# A nanobody against an archaeal photosystem subunit H protein

One residue from the end of the target chain, on a short helix, sits a methionine whose flexible, sulfur-bearing side chain offers a binder a nonpolar surface. Around it lie other hydrophobic residues and loops bearing glycines and charged groups. The protein is photosystem reaction center subunit H from a Halobacteriales archaeon, possibly a single domain of it.

Target sequence: MTDILAQNLIEKGVMRNDGKEMGTLENITVDLQTGKLESIVVRPKEDIVQSDFEGYDKNSEGNFLVPVGLVESVTDNIMVKDIKELMS

Starting nanobody sequence: QVQLQESGGGLVQAGGSLRLSCAASGSIAGIYVVGWYRQAPGKLRELVAAIFRSGYLNYADSVKGRFTISRDNAKNTVYLQMNSLKAEDTAVYYCNADDVRGLPVLQYWGQGTQVTVSS

A model of the two together, with the target as the first chain:
Amino acid sequence: MTDILAQNLIEKGVMRNDGKEMGTLENITVDLQTGKLESIVVRPKEDIVQSDFEGYDKNSEGNFLVPVGLVESVTDNIMVKDIKELMS
Amino acid sequence: QVQLQESGGGLVQAGGSLRLSCAASGSIAGIYVVGWYRQAPGKLRELVAAIFRSGYLNYADSVKGRFTISRDNAKNTVYLQMNSLKAEDTAVYYCNADDVRGLPVLQYWGQGTQVTVSS
Repeated sequence: MTDILAQNLIEKGVMRNDGKEMGTLENITVDLQTGKLESIVVRPKEDIVQSDFEGYDKNSEGNFLVPVGLVESVTDNIMVKDIKELMS
Repeated sequence: QVQLQESGGGLVQAGGSLRLSCAASGSIAGIYVVGWYRQAPGKLRELVAAIFRSGYLNYADSVKGRFTISRDNAKNTVYLQMNSLKAEDTAVYYCNADDVRGLPVLQYWGQGTQVTVSS
């Protein structure tokens, strides 16, 4: 069992498993009724190619909302799946 | 738990139209994508169309321009409008939904609805 303090995740880079840079972790959302983590909030990198990141929700500030079920690993970076993999 | 109920299948002549419905109930807040799959006898199940919560749409090449996936959030229902139907569209159509708010990702399936296109 591996535990990570939320503060240690702040400002980590967020990358797709295919090597595409998505941005930087800004925050994490929680469903208050269940207490479950819901999404990571990712601030897009400055020159992001939008077509590479179709399918993810965005909040009103333009940050990506990546469901925690798509987080694959946390190493030097937070590694996330392409959301289009949910179509398989 | 999420339950999916398909409806709207039937027998239709080639060139005709049909609209399938997939009504979702239960704990649906974590559903990020709803898709339609189909399986013809002797063939593998294949993705037909998917609609993501973000509004992103994906279609199989074989149905582009003929099928439209849409949703009515007030009814928690996803629709597949199938136009210009061909004999090759004959299959059992299944609704599928993925809940991605946790690990593992959970998939929910309907029981399927038969679509038969006569020539």

Every structure and binding outcome described here came from computation, not experiment. Residues are numbered sequentially along each chain, rather than by an antibody scheme.

In the starting model, the binder's CDR2 and neighboring framework met the methionine, Met87, while CDR2 also reached the target's Glu54–Asp57 loop. CDR3 lay across the target's Pro67, Gly69 and Leu86. Each mutant was made from, and compared with, the running best, initially the starting design. Changed residues always belong to the binder, and the partners they contact belong to the target.

## 1. Y32R

Tyr32, in CDR1, rested against the target's Pro67. For Y32R, predicted binding to the target was steady, and the change was not kept. Arginine preserved the proline contact and formed a salt bridge with Asp57, while the binder's Arg101 lost some contact with the target's Glu38. A long side chain with a polar tip apparently could stand in for tyrosine.

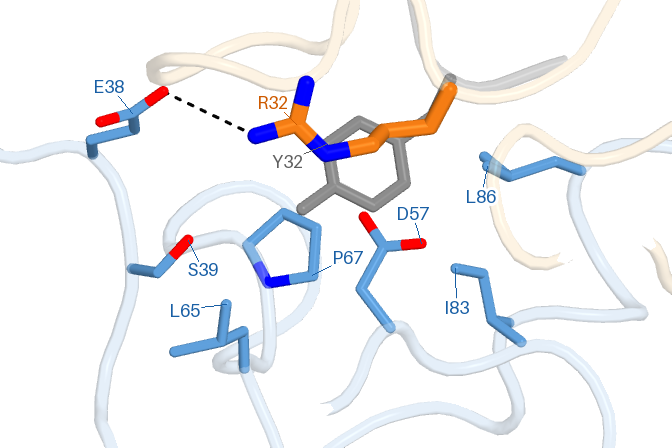
Y32R near the target's Asp57 and Pro67, with the old side chain gray, the new one orange and target residues blue. In every panel, a dashed line is a polar contact in that particular model; the text goes by what most predictions agree on, which may be fewer bonds.

## 2. S54R

Ser54, in CDR2, lay against Gly55, hydrogen-bonding to its backbone and making a backbone hydrogen bond with Asp57. Mutant S54R showed diminished binding in the prediction and was set aside. No reliable bound arrangement emerged, so its contacts could not be read. A bulky residue may fit poorly so close to the target's main chain.

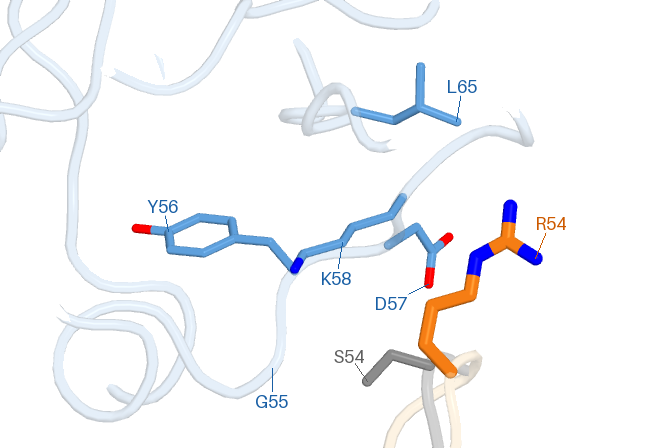
S54R laid onto the earlier design's pose, beside the target's Gly55, Tyr56 and Asp57.

## 3. A50D

Ala50, at the base of CDR2, touched Met87. With A50D introduced, the predicted affinity fell sharply, and alanine stayed. The model could not place this mutant with confidence. Plausibly there was little room beyond a methyl group, and burying a carboxylate beside methionine would add a further cost.

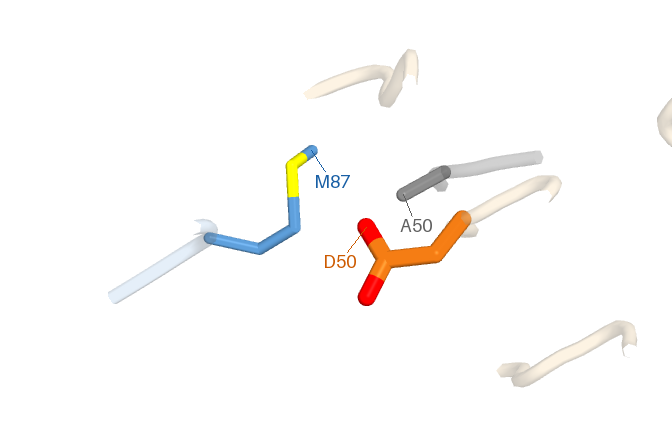
A50D and the target's Met87.

## 4. R53T

Arg53, in CDR2, formed a salt bridge with Asp57. Against the running best, R53T was computed to be flat for binding and was not adopted. Threonine hydrogen-bonded to the same aspartate, and the binder's Arg101 again lost some contact with Glu38. A neutral donor seemed to serve Asp57 about as well as a charged one.

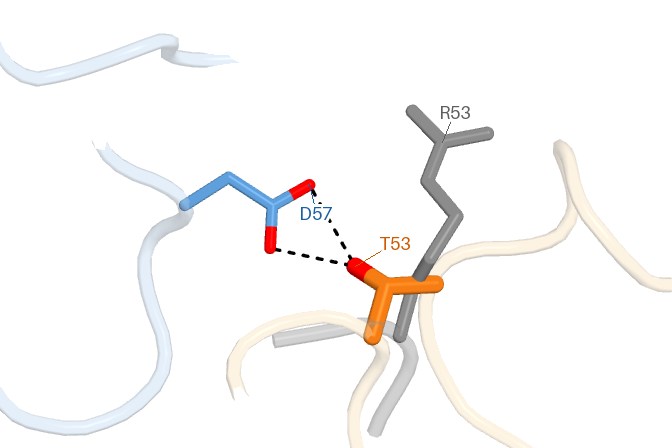
R53T and the target's Asp57.

## 5. D98W

Asp98, in CDR3, lay against Leu86. Predicted binding after D98W improved, and this mutant became the running best. Tryptophan kept the leucine contact and added a hydrogen bond to its backbone. The indole probably suited both parts of Leu86, offering a nonpolar face to the side chain and an NH group to the carbonyl.

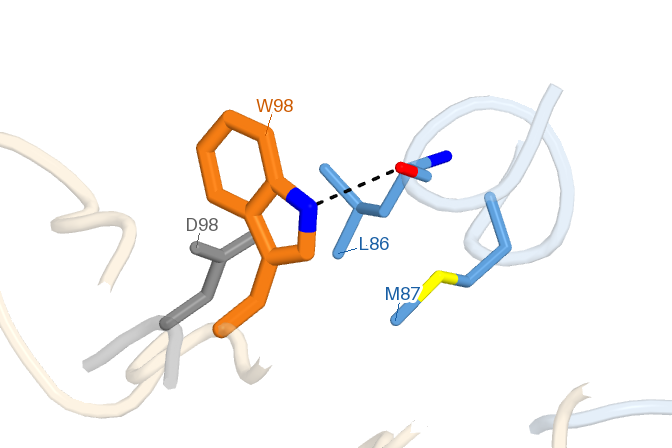
D98W beside the target's Leu86 and Met87.

## 6. L103I

Leu103, in CDR3, sat against Gly69. For L103I, modelled binding was essentially unchanged, so leucine remained. Isoleucine only grazed Val68 and Gly69, while the binder's Tyr32 gained contact with the target's Asp57. Close side-chain packing at position 103 appeared to matter little.

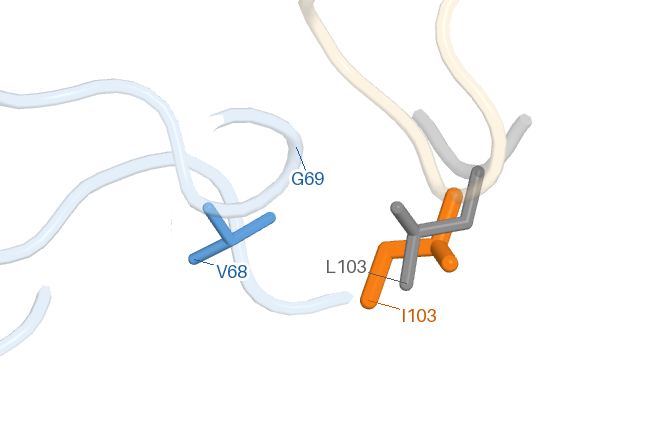
L103I near the target's Val68 and Gly69.

## 7. F52I and L103P

In the running best, Phe52 of CDR2 touched Ile83 and Lys84, and Leu103 of CDR3 touched Gly69. The double mutant F52I/L103P showed enhanced predicted binding, and both changes were carried forward.

Ile52 met Gly55, Ile83 and Met87, whereas Pro103 only brushed Gly69. The target's Met87 exchanged the binder's Val33, Tyr37 and Asn96 for its Tyr56 and Asn58, and Val33 gained contact with the target's Ile83. Isoleucine may have let the helix settle differently, and proline may have stiffened CDR3. Neither was tested alone, so the credit could not be divided.

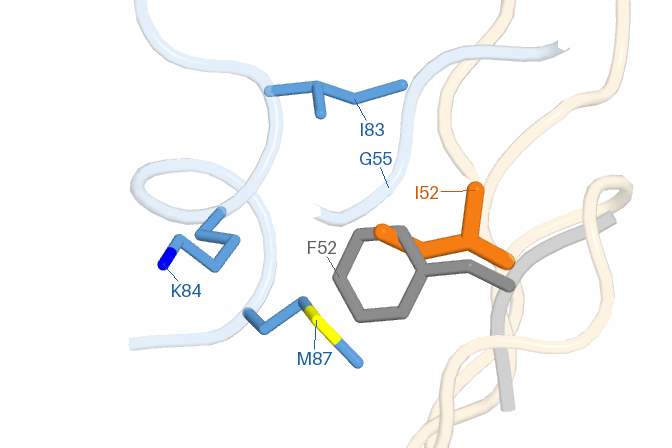
F52I among the target's Gly55, Ile83, Lys84 and Met87.

## 8. R101N

Arg101, in CDR3, formed salt bridges with Asp31 and Glu38 and a backbone hydrogen bond with Gly69. With R101N introduced, the computed affinity held steady, and the running best stood. Asparagine made only glancing contact with Val68 and Gly69. Elsewhere, the binder's Tyr56 gained a hydrogen bond to Glu54, and some packing was lost. The salt bridges may have been worth little overall, as is common where water competes for the charges.

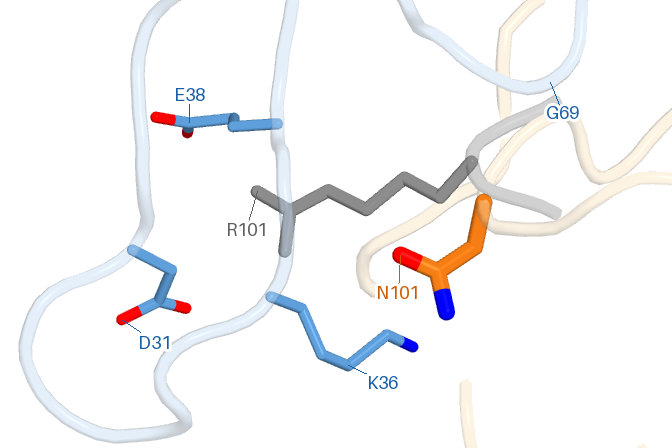
R101N near the target's Asp31, Glu38 and Gly69.

## 9. Y32F

Tyr32 of CDR1 still lay against Pro67. Compared with the running best, Y32F was computed to be negative for binding and was dropped. Phenylalanine touched Pro67 and also Ile83, while the binder's Ser54 lost contact with Asp57. Since arginine had been tolerated and phenylalanine lacks only tyrosine's hydroxyl, a polar tip near the target's Asp57 seemed useful.

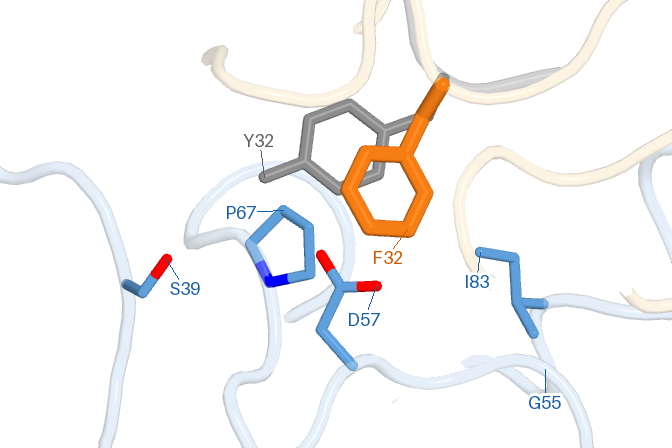
Y32F with the target's Asp57, Pro67 and Ile83.

## 10. S54F

Ser54 of CDR2 hydrogen-bonded to the Gly55 backbone and touched Asp57. Modelled binding after S54F deteriorated, and serine was retained. Phenylalanine leaned on the target's Tyr56 and Asp57 but gave up the hydrogen bond. The binder's Arg53 and Arg101 lost their salt bridges to Asp57 and Asp31, respectively, and its Val100 left Leu70. Taken with S54R, this suggested a position suited to a small hydrogen-bonding residue.

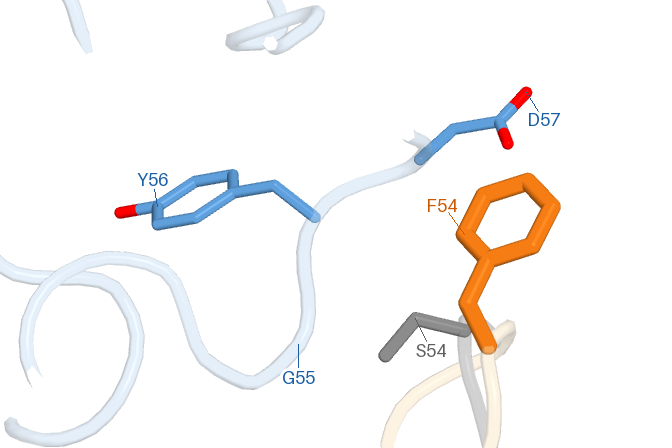
S54F beside the target's Gly55, Tyr56 and Asp57.

## 11. Y56E

The binder's Tyr56, in CDR2, spanned Glu54, Gly55, Lys84 and Met87. For Y56E, predicted binding was lower, and the change was discarded. Glutamate formed a salt bridge with Lys84 but sat near the like charge of Glu54 and no longer reached Gly55 or Met87. New contacts from other binder residues to the target's Met87 and Ser88 did not compensate. Losing the broad ring probably mattered, with repulsion perhaps contributing.

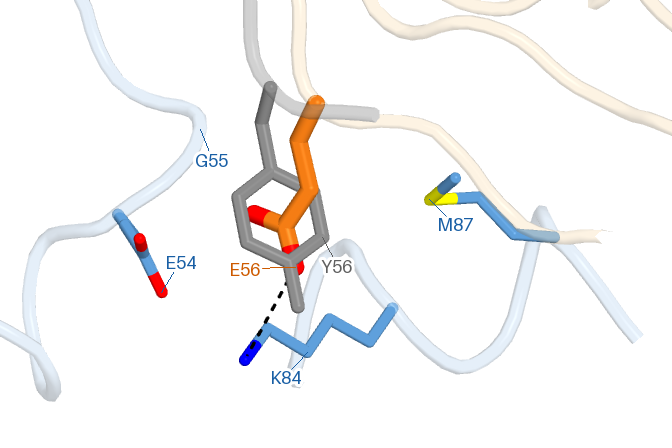
Y56E among the target's Glu54, Gly55, Lys84 and Met87.

## 12. Y32S

The ring of Tyr32, in CDR1, covered Pro67. Mutant Y32S was predicted to have diminished binding and was not kept. Serine made no lasting contact with the target, and the binder's Arg101 lost its salt bridge to Glu38. A hydroxyl alone was apparently insufficient: the substitutions at this position together pointed to a need for both reach and polarity.

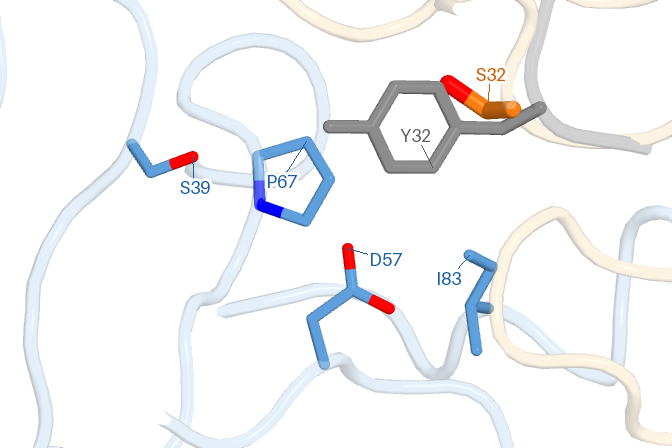
Y32S near the target's Asp57, Pro67 and Ile83.

## 13. A50L

Ala50 of CDR2 presented its methyl group to Met87. With A50L introduced, the modelled affinity fell steeply, leaving the running best in place. No dependable complex was obtained. Because nonpolar leucine fared badly just as aspartate had, size was the likeliest shared problem.

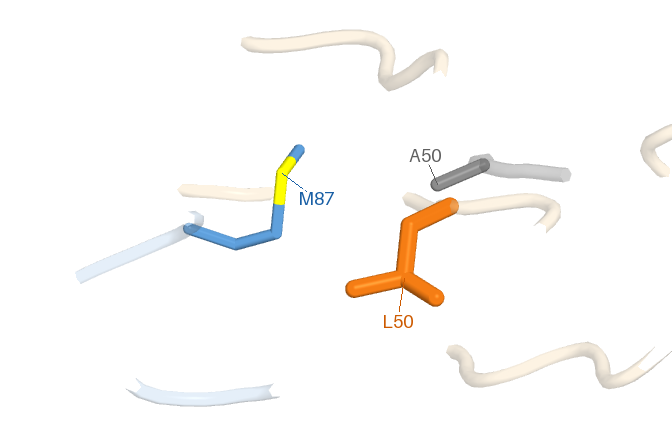
A50L and the target's Met87.

## 14. Y56K

The binder's Tyr56 again started in contact with Glu54, Gly55, Lys84 and Met87. The computed outcome of Y56K was strongly negative for binding, and tyrosine stayed. Lysine formed a salt bridge with Glu54 and touched Lys84, but lost Gly55 and Met87. The salt bridges of the binder's Arg53 and Arg101 also disappeared. With oppositely charged partners flanking this position, either charge would meet its like, and a neutral ring seemed the better fit.

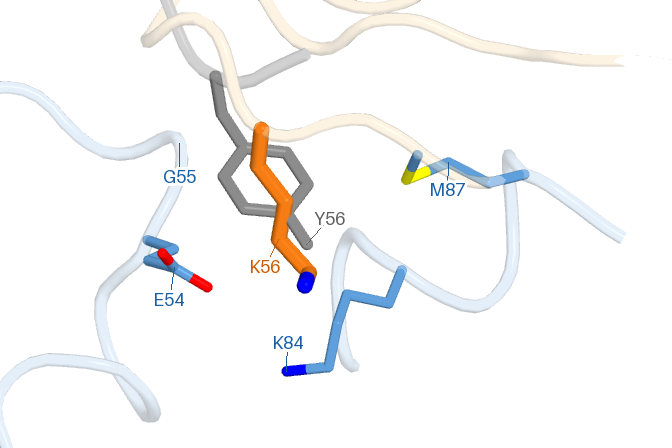
Y56K among the target's Glu54, Gly55, Lys84 and Met87.

## 15. G102R

Gly102, in CDR3, made a backbone hydrogen bond with Gly69. Predicted binding after G102R improved, giving a new running best. Arginine lay against Lys36 despite their like charges, the backbone bond was no longer seen, and the binder's Pro103 gained contact with Val68. These contacts did not clearly explain the gain, though added packing or a less flexible loop may have contributed.

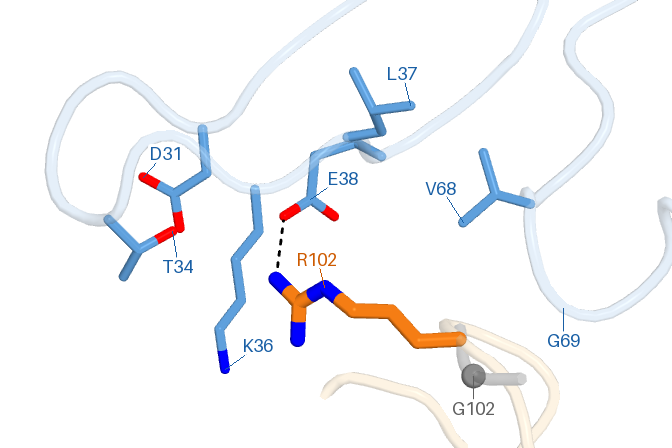
G102R near the target's Lys36, Glu38, Val68 and Gly69.

## 16. V33F and N58L

Val33 of CDR1 touched Ile83 and Leu86, and Asn58 of CDR2 touched Met87. For V33F with N58L, computed binding was much lower, and neither change was kept.

Both new side chains met Met87, as did the binder's Tyr37, Leu47 and Trp98. However, position 33 lost Ile83 and Leu86, the binder's Tyr56 lost Met87, and Trp98 lost its hydrogen bond to Leu86. Added bulk may have displaced the target's helix, although neither change could be blamed individually.

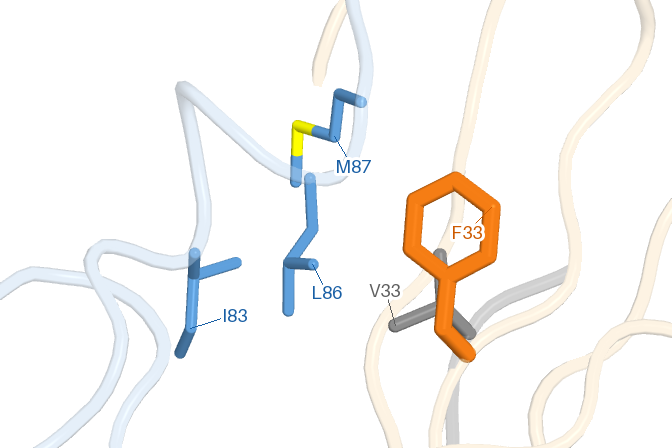
V33F beside the target's Ile83, Leu86 and Met87.

## 17. V100L

Val100, in CDR3, touched Pro67 and Leu70 and shared a backbone hydrogen bond with Gly69. In mutant V100L, predicted binding was preserved without clear gain, so valine remained. Leucine kept those interactions and also reached Ile83 and Leu86. Meanwhile, the binder's Tyr32 and Arg101 lost hydrogen bonds to Asp57 and Gly69, respectively, perhaps offsetting the extra packing.

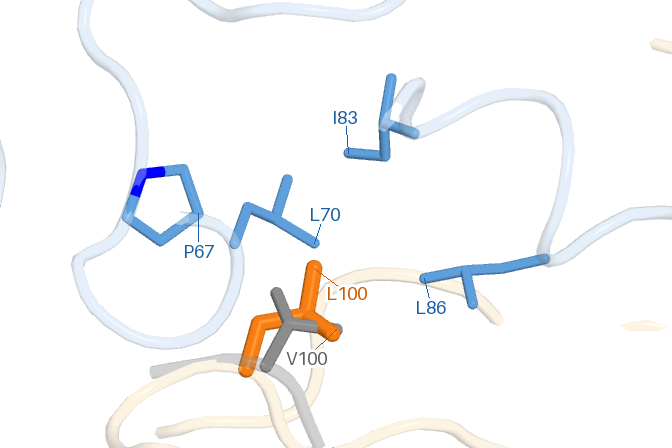
V100L among the target's Pro67, Leu70, Ile83 and Leu86.

## 18. V105P

Val105, in CDR3, rested on Gly69. With V105P introduced, the predicted affinity rose, and the change was kept. Proline touched Lys81 instead. The binder's Tyr32, Leu47 and Pro103 gained contact with Leu70, Met87 and Gly69, respectively, although Tyr32 lost its hydrogen bond to Asp57 and some packing on the terminal helix disappeared. Proline may have held CDR3 in a shape better matched to the surface.

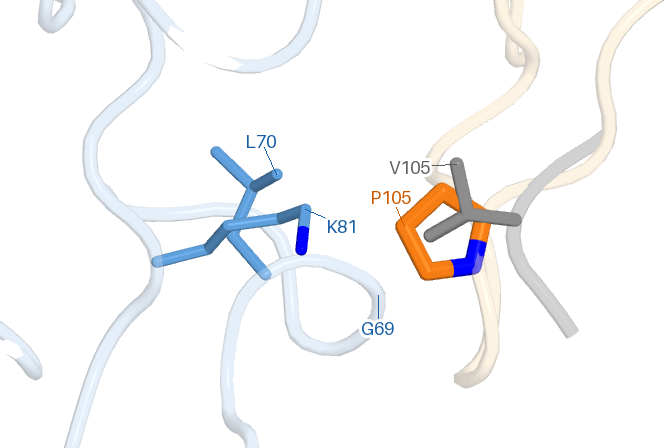
V105P near the target's Gly69, Leu70 and Lys81.

## What the target wants from a binder

The best design overall combined F52I, D98W, G102R, L103P and V105P. It was predicted to bind far better than the starting nanobody, with a confidently modelled interface.

Final sequence: QVQLQESGGGLVQAGGSLRLSCAASGSIAGIYVVGWYRQAPGKLRELVAAIIRSGYLNYADSVKGRFTISRDNAKNTVYLQMNSLKAEDTAVYYCNAWDVRRPPPLQYWGQGTQVTVSS

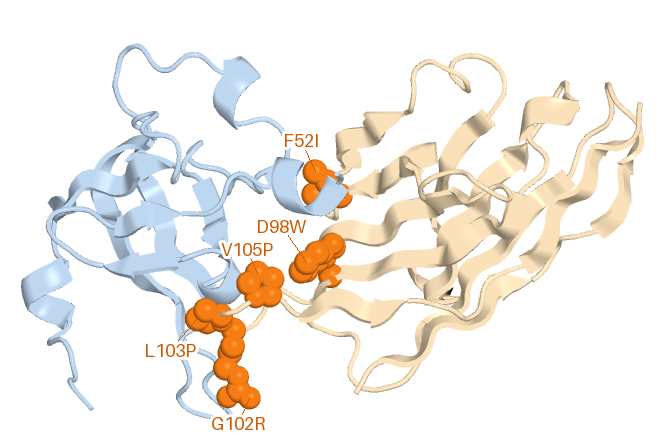
The final complex, with the target pale blue, the binder pale orange and side chains that differ from the start as orange spheres.

The predictions favored a close fit around the target's Ile83, Leu86 and Met87. On the binder, this meant a small alanine at position 50 and tryptophan at 98, which both covered Leu86 and hydrogen-bonded to its backbone. Isoleucine at 52 was favored in combination with proline at 103.

Along the target's Glu54–Asp57 loop, they favored a small hydrogen-bonding residue at binder position 54, a neutral aromatic at 56, and a donor at 53, charged or not. Position 32 did best with a long, polar-tipped side chain over the target's Pro67. In CDR3, valine or leucine at 100 covered the target's Pro67 and Leu70 while its backbone bonded to Gly69. Proline at 105 and, for less evident reasons, arginine at 102 were also favored.

The changes to avoid, by these predictions, were enlarging binder positions 50 or 54, charging position 56, stripping position 32 of reach or polarity, and combining phenylalanine at 33 with leucine at 58. New salt bridges brought no predicted gain in any mutant that formed them, so shape and backbone hydrogen bonding appeared to be better guides to this surface than charge pairing.